# Mutating a nanobody against a DUF7668 protein

The target is a DUF7668 domain-containing protein from Rhodospirillales.

Target sequence: MAKATRFSLSDGERQAIADLVGVLARGAFEDLVRDGRAGRLSAAELKRVIAQYGRRLTELPGSAFDLADCYRLEDKPEKLAIDLPLWTVEDGRSDLTLSLTLQRMGSEIALRIDDLHVL

Starting nanobody, numbered sequentially along the chain: QVQLVESGGGLVQAGGSLRLSCAASESISSFNTMGWFRQAPGPEREFVATIRLEFGRRYYRNSVKGRFTISRDNAKNTVYLQMNNMKPEDTAVYYCAAARGSAISNPDLYDYWGQGTQVTVSS

Computed backbone of the complex, before any changes:
């Protein structure tokens, strides 16, 4: 049975997420599509959502992960769903939220975007 | 061929409640995400509420948080939207949607759609 629980991400997982957000902040959306981290979203969709939000994304501060909502499956502990607020130059912490799926694969991590949204 | 059939729409007074149902023609465990969108007069379908079925994570449009609840019954292959304290601005055609890949608020990522059910909230 799937169960939503809060828990801490490892240092490696945090770094993988921070790297992905860095790519978003630099606007290198085609790199995310090329390596599969954009998931089902196109580069044009990522660009549009960020442009419509109207703020300039920054890298995540280390404290950003204290605000992450993390969920895992009891029967598939290697798979995590993560919701994380992004940071902007203008506002700091924003309500623009990155939703991710993270798959642990031994010592490696596969990461993909599920959605980028303001609800 | 997946079919989604909405029911439970109708006319309700402001402050009232309705419950929408969406019955799927196959096991809902085969979908990544299911939920509800709505369309008032105008071109765009508005996100209302979705559930990531594998994780049980539920997402709500901010204007409906605390008033609407999405739920599911796997045995009946059905997803529900309980709508409480309804307001005239909730008036719209409500659509059930399902996706086999990950999706949350982006209607373009949903693969299957119901026919819609009208909800009208009178003041």
């Amino acid at each position: 049975m799937a169960k939503a629980t809060r828990f801490s991400l490892s240092d490696g997982e945090r770094q993988a997420i921070a790297d992905l957000v860095g790519v978003l902040a630099r606007g290198a959306f085609e790199d995310l599509v090329r390596d599969g981290r954009a998931g089902r979203l196109s580069a044009a969709e990522l660009k549009r959502v960020i442009a419509q939000y109207g703020r300039r994304l920054t890298e995540l501060p280390g404290s950003a992960f204290d605000l992450a909502d993390c969920y895992r499956l009891e029967d598939k502990p290697e798979k995590l769903a993560i919701d994380l607020p992004l940071w902007t130059v203008e506002d700091g912490r924003s309500d623009l939220t990155l939703s991710l799926t993270l798959q642990r694969m031994g010592s490696e991590i596969a990461l993909r975007i599920d959605d980028l949204h303001v609800l | 061929q997946v079919q989604l059939v909405e029911s439970g729409g109708g006319l309700v007074q402001a402050g009232g409640s309705l419950r929408l149902s969406c019955a799927a023609s196959e096991s809902i465990s085969s979908f990544n995400t299911m939920g509800w969108f709505r369309q008032a007069p105008g071109p765009e379908r508005e996100f209302v509420a979705t559930i990531r079925l594998e994780f049980g994570r539920r997402y709500y449009r901010n204007s409906v948080k605390g008033r609407f609840t999405i739920s599911r019954d796997n045995a009946k292959n059905t997803v529900y939207l309980q709508m409480n304290n309804m307001k005239p601005e909730d008036t719209a055609v409500y659509y059930c949607a399902a996706a086999r890949g990950s999706a949350i608020s982006n209607p373009d990522l949903y693969d299957y759609w119901g026919q819609g059910t009208q909800v009208t909230v009178s003041s």

All structures and binding effects described here are computed predictions, not measurements.

Round 1. F55I/S102Y/L109Y is computed to be strongly unfavorable next to the starting design, our template. In the template, CDR2 residue F55 rests against target Y71, L73, K79, L80 and A81. In CDR3, S102 hydrogen-bonds to target R40 and D114, while L109 lies against R40 and L41. The mutant has no reliable predicted pose. Trimming one side chain and enlarging two may spoil the fit, but no single mutation can be blamed.

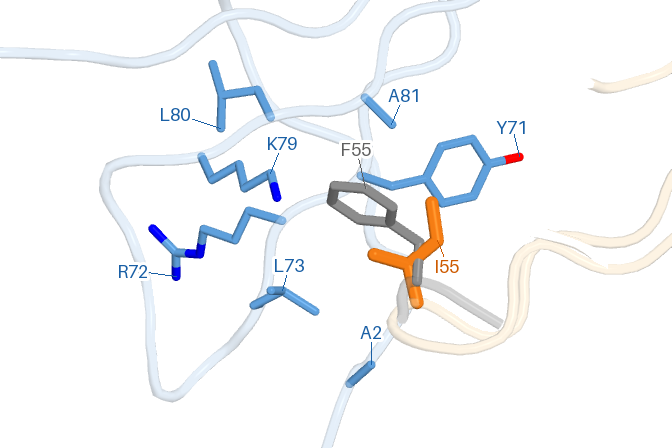
F55I overlaid on the template's pose near target Y71, L73 and A81, with the old side chain gray, the new one orange and target residues blue. The close-ups each come from a single predicted structure, whose polar contacts are dashed; the text goes by what most predictions agree on, which may be fewer bonds.

Round 2. The calculation favors F55Y/S102N/S105V, which becomes the template. Y55 keeps an aromatic ring against target Y71, L73 and A81. N102 gives up the bond to R40 but hydrogen-bonds to both T101 and D114. V105 retains a backbone bond to target D115 and trades serine's side-chain bond for packing against H117. Binder I104 also gains contacts with D115 and H117, and R57 picks up a salt bridge to D69, although a few contacts elsewhere lapse. A snugger fit of CDR3 along the target strand may explain the gain, but the credit belongs to the set.

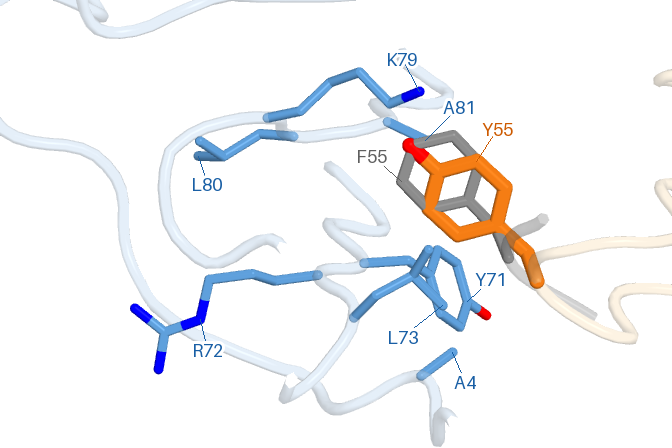
F55Y with target Y71, L73, K79 and A81.

Round 3. E54Y/R57D/N102I is heavily disfavored by the calculation. The template's E54 forms salt bridges with target K76 and K79, and its R57 pairs with D69 and D83. The mutations remove the first charge, reverse the second and strip position 102 of its hydrogen-bonding amide. No dependable pose emerges, and any of these changes could be responsible.

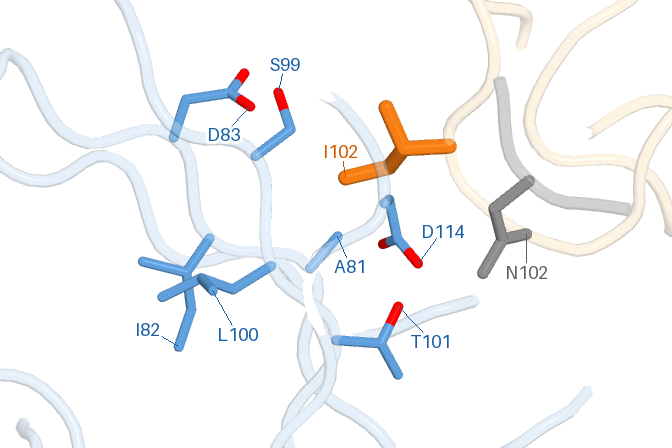
N102I with target S99, T101 and D114.

Round 4. E54T/Y59S/G101V is computed to be very unfavorable. The nanobody shifts on the target, with T54 making a backbone bond to target E74 in place of the lysine salt bridges. In CDR2, Y59 had hydrogen-bonded to target D83 and leaned on L119, whereas the short S59 only grazes L119. V101 in CDR3 presses against target R40, which glycine hardly reached. The new contacts apparently do not make up for the lost ones.

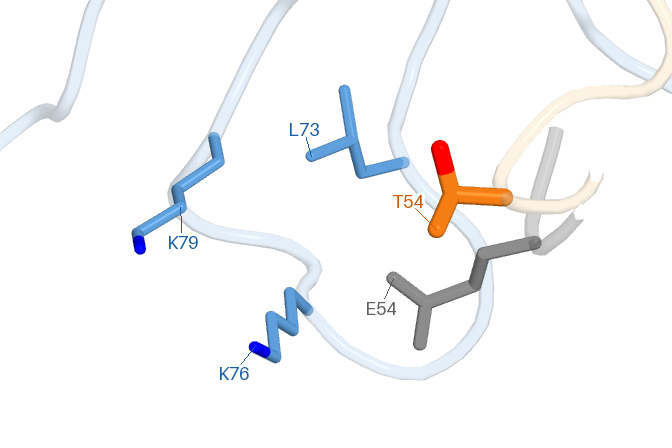
E54T with target L73, K76 and K79.

Round 5. For R57K/N106D/D111H, the computed effect is sharply unfavorable. Binder R57 had engaged target D69, Y71 and D83, and in CDR3, N106 had a backbone bond to D115 and D111 a salt bridge to R40. The mutant cannot be placed with confidence. Lysine preserves the charge at 57, but D106 may bring an acid close to target D115, and H111 removes the partner of R40. This round cannot separate those effects.

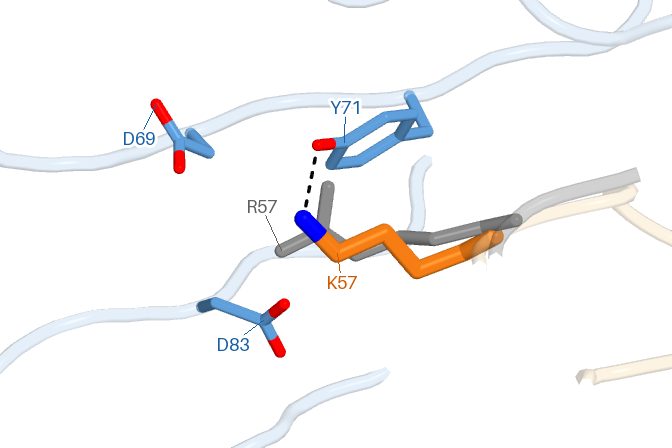
R57K with target D69, Y71 and D83.

Round 6. N102Y on its own is strongly disfavored by the calculation. Asparagine hydrogen-bonds to target T101 and D114. Tyrosine still touches D114, but loses both bonds and reaches over to bond with K79 instead. The likely lesson is that this site suits a compact polar side chain, with its bonding groups close to the backbone.

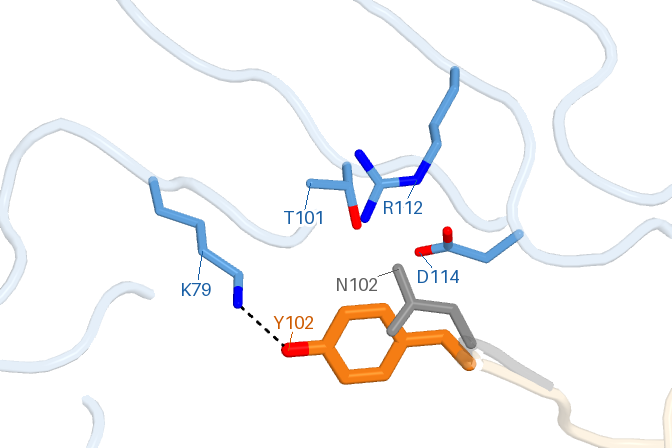
N102Y with target K79, T101, R112 and D114.

Round 7. The single mutation D111R is computed to be highly unfavorable. It replaces the acid that pairs with target R40 with another arginine, and the model no longer settles on a pose. Turning attraction into repulsion is the natural explanation. It also makes D111H a plausible contributor to the result of round 5.

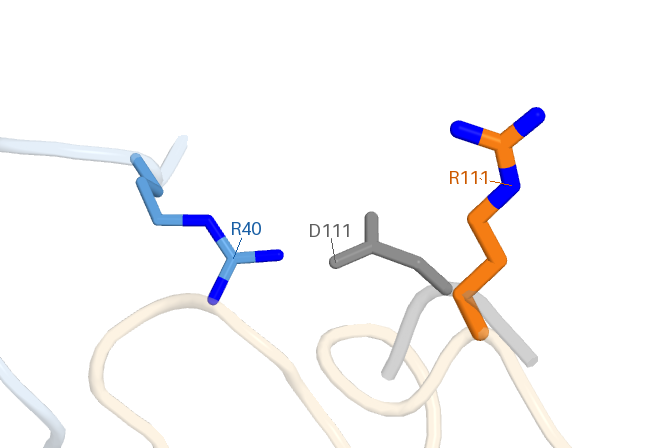
D111R with target R40.

Round 8. A103S is computed to be about neutral, so the template stays. This CDR3 alanine only brushes target D115, and serine makes similarly glancing contact with R40, D114 and D115. A hydrogen bond appears between binder N106 and target E45, without a clear net benefit. Position 103 seems to tolerate either small residue.

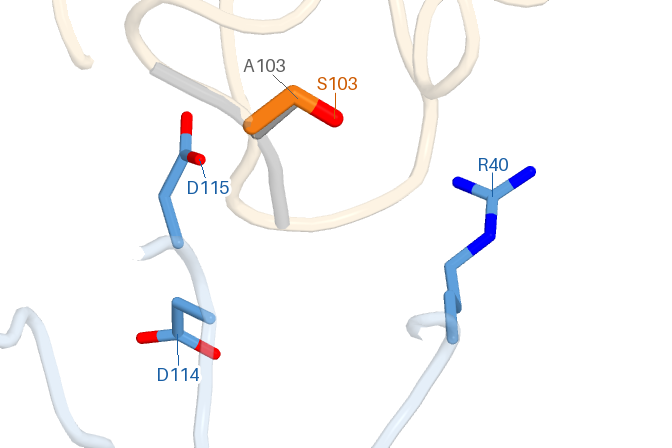
A103S with target R40, D114 and D115.

Round 9. The calculation strongly disfavors I104Y. In the template, I104 lies against target D115 and H117 and bonds to D115 through its backbone. With tyrosine there, no trustworthy pose is found. The longer, rigid side chain probably fits poorly where CDR3 runs this close to the target strand.

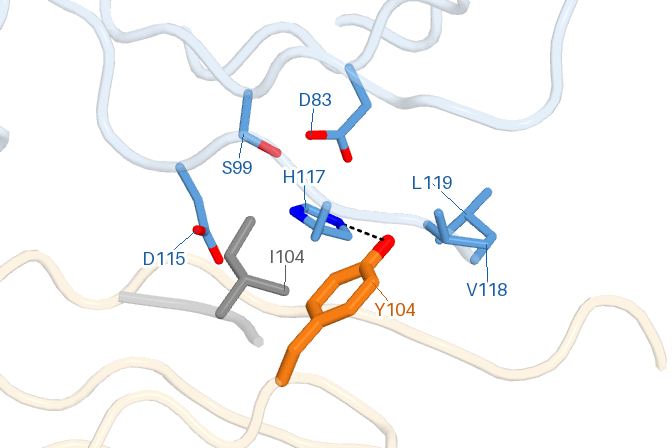
I104Y with target D83, S99, D115 and H117.

Round 10. R57H/L109D/D111S is also computed to be very unfavorable. Histidine is shorter than R57 and mostly uncharged, making it a weaker partner for target D69 and D83. D109 puts an acid where leucine packed against R40, L41 and D115, and S111 drops the charge that paired with R40. The pose is uncertain, so these remain possible causes.

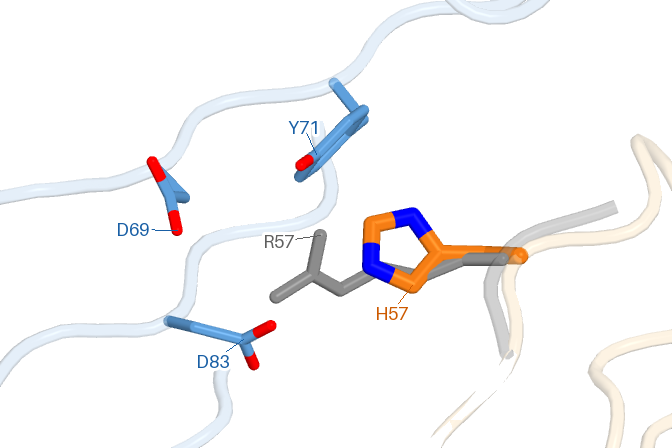
R57H overlaid on the template's pose, with target D69, Y71 and D83.

Round 11. E54F/Y55R/I104L is disfavored by a wide margin in the calculation. F54 cannot form the salt bridges to target K76 and K79, and R55 brings a charge to the patch of Y71, L73 and A81 that held a ring. Even L104 changes the branching of a side chain that sat against D115 and H117. With no convincing pose, the share of each mutation is unknown.

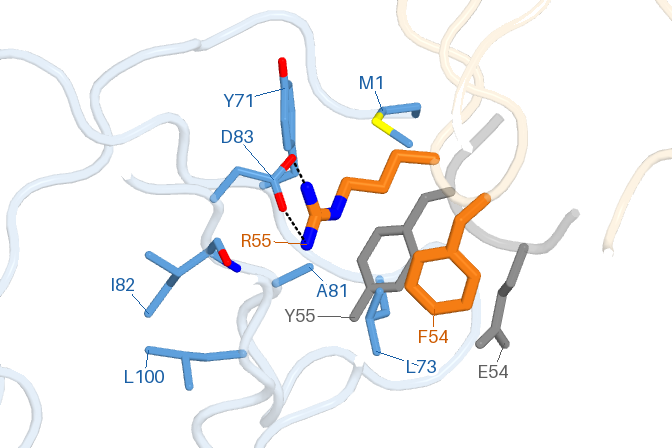
Y55R and E54F with target Y71, L73, A81 and D83.

Round 12. R57K alone is computed to be favorable and is carried into the template. Lysine keeps arginine's hydrogen bond and packing with target Y71, yet loses the salt bridges to D69 and D83. The contacts do not explain the improvement. It does show that those bridges are dispensable in the model, and it points toward N106D, D111H or their combination as the problem in round 5.

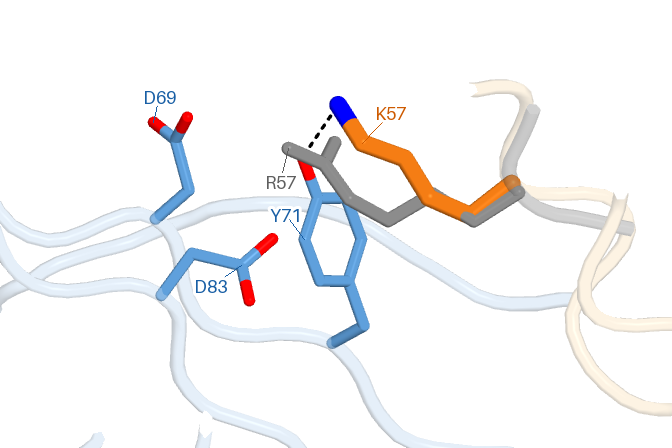
R57K with target D69, Y71 and D83.

Round 13. N106T/D108S/Y110W is favored by the calculation and becomes the new template. T106 keeps the backbone bond to target D115 and adds one from its hydroxyl. D108 had sat close to the like-charged target E45, whereas S108 hydrogen-bonds to it. Position 110 has no lasting target contact as either tyrosine or tryptophan, and binder R52 loses its salt bridge to D114. Offering hydroxyls to two target acids is a plausible source of the gain, though none of these mutations is tested alone.

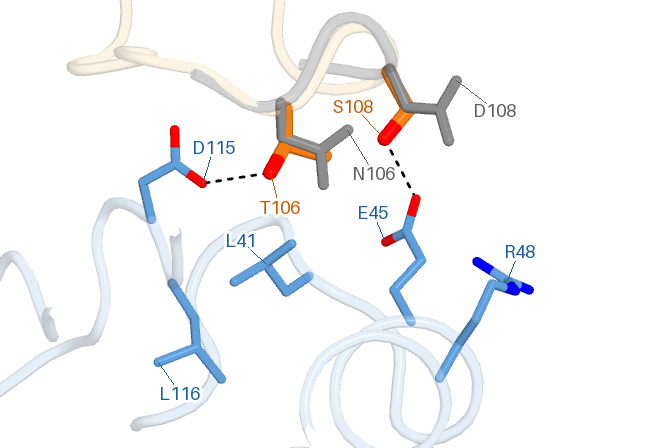
N106T and D108S with target L41, E45 and D115.

Round 14. Y55G/T106E/L109D is computed to be severely unfavorable. Glycine removes the ring that now covers target Y71, R72, L73 and A81. Positions 106 and 109 both contact target D115 in the template, so making them acidic could crowd negative charges together, while also sacrificing leucine's packing. The prediction yields no secure pose to test these ideas against.

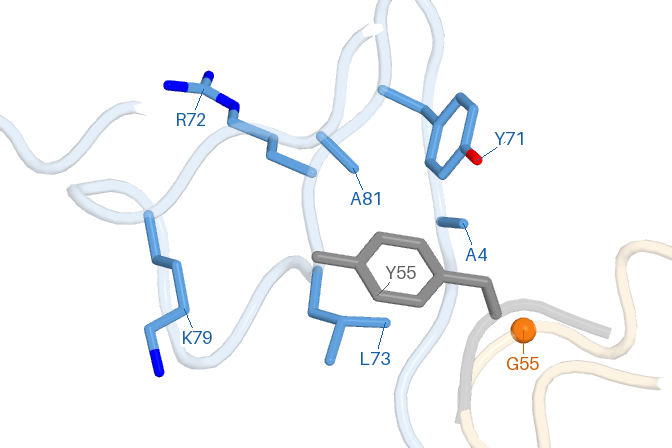
Y55G overlaid on the template's pose, with target Y71, R72, L73 and A81.

Round 15. The calculation disfavors Y55F/N102R/D111V, though less severely than the previous set. F55 touches the same target residues as tyrosine. R102 bonds to T101 and the backbone of L80 but no longer to D114, and V111 loses the salt bridge to R40. Elsewhere, binder R52 regains its bridge to D114, while E54 loses its bridge to K76 and N62 its backbone bond to L119. The changes at 102 and 111 look the likelier causes, in keeping with rounds 6 and 7.

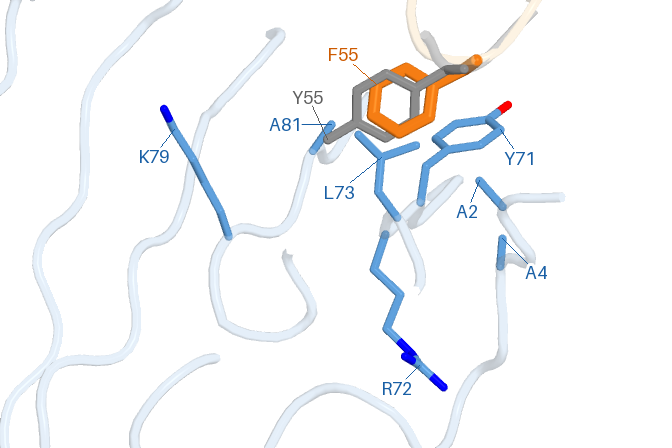
Y55F with target Y71, R72, L73 and A81.

The best design is the template from round 13, carrying F55Y/R57K/S102N/S105V/N106T/D108S/Y110W. It is computed to be far more favorable than the starting nanobody, with a confidently predicted interface.

Final sequence: QVQLVESGGGLVQAGGSLRLSCAASESISSFNTMGWFRQAPGPEREFVATIRLEYGKRYYRNSVKGRFTISRDNAKNTVYLQMNNMKPEDTAVYYCAAARGNAIVTPSLWDYWGQGTQVTVSS

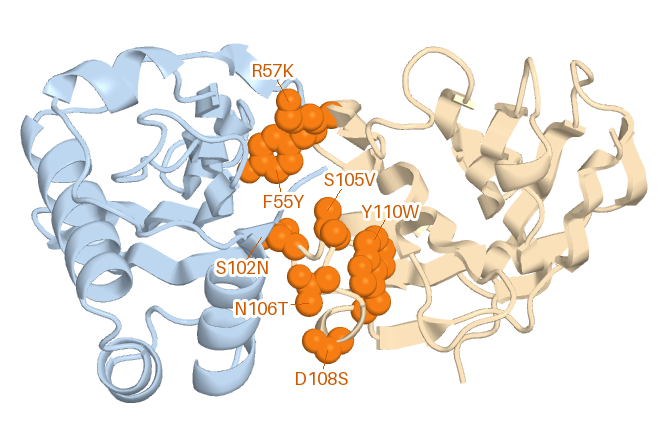
The final complex, with the target pale blue, the nanobody pale orange and side chains that differ from the start as orange spheres.

So what does this target want? In CDR3, the predictions favor a close fit along the strand bearing target D114, D115 and H117. That means a compact polar residue at binder position 102 to bond with T101 and D114, followed by the branched I104, V105 and T106, whose backbones all bond to D115. A small neutral hydroxyl at 108 suits target E45, leucine at 109 covers R40 and L41, and an acid at 111 pairs with R40.

In CDR2, the favored design has an acid at 54 facing target K76 and an aromatic ring at 55 over Y71, L73 and A81. Lysine is preferred to arginine at 57, beside Y71, and tyrosine at 59 reaches D83 and L119. Framework residues F47 and N62 also hold target L119. Of these preferences, only the one at 57 rests on a single mutation.

The clearest things to avoid in the predictions are tyrosine at 102 or 104 and arginine at 111, each strongly disfavored by itself. Combined mutations also argue, less directly, against placing acids near target D115 or E45, removing the acid at 54, or giving up the rings at 55 and 59.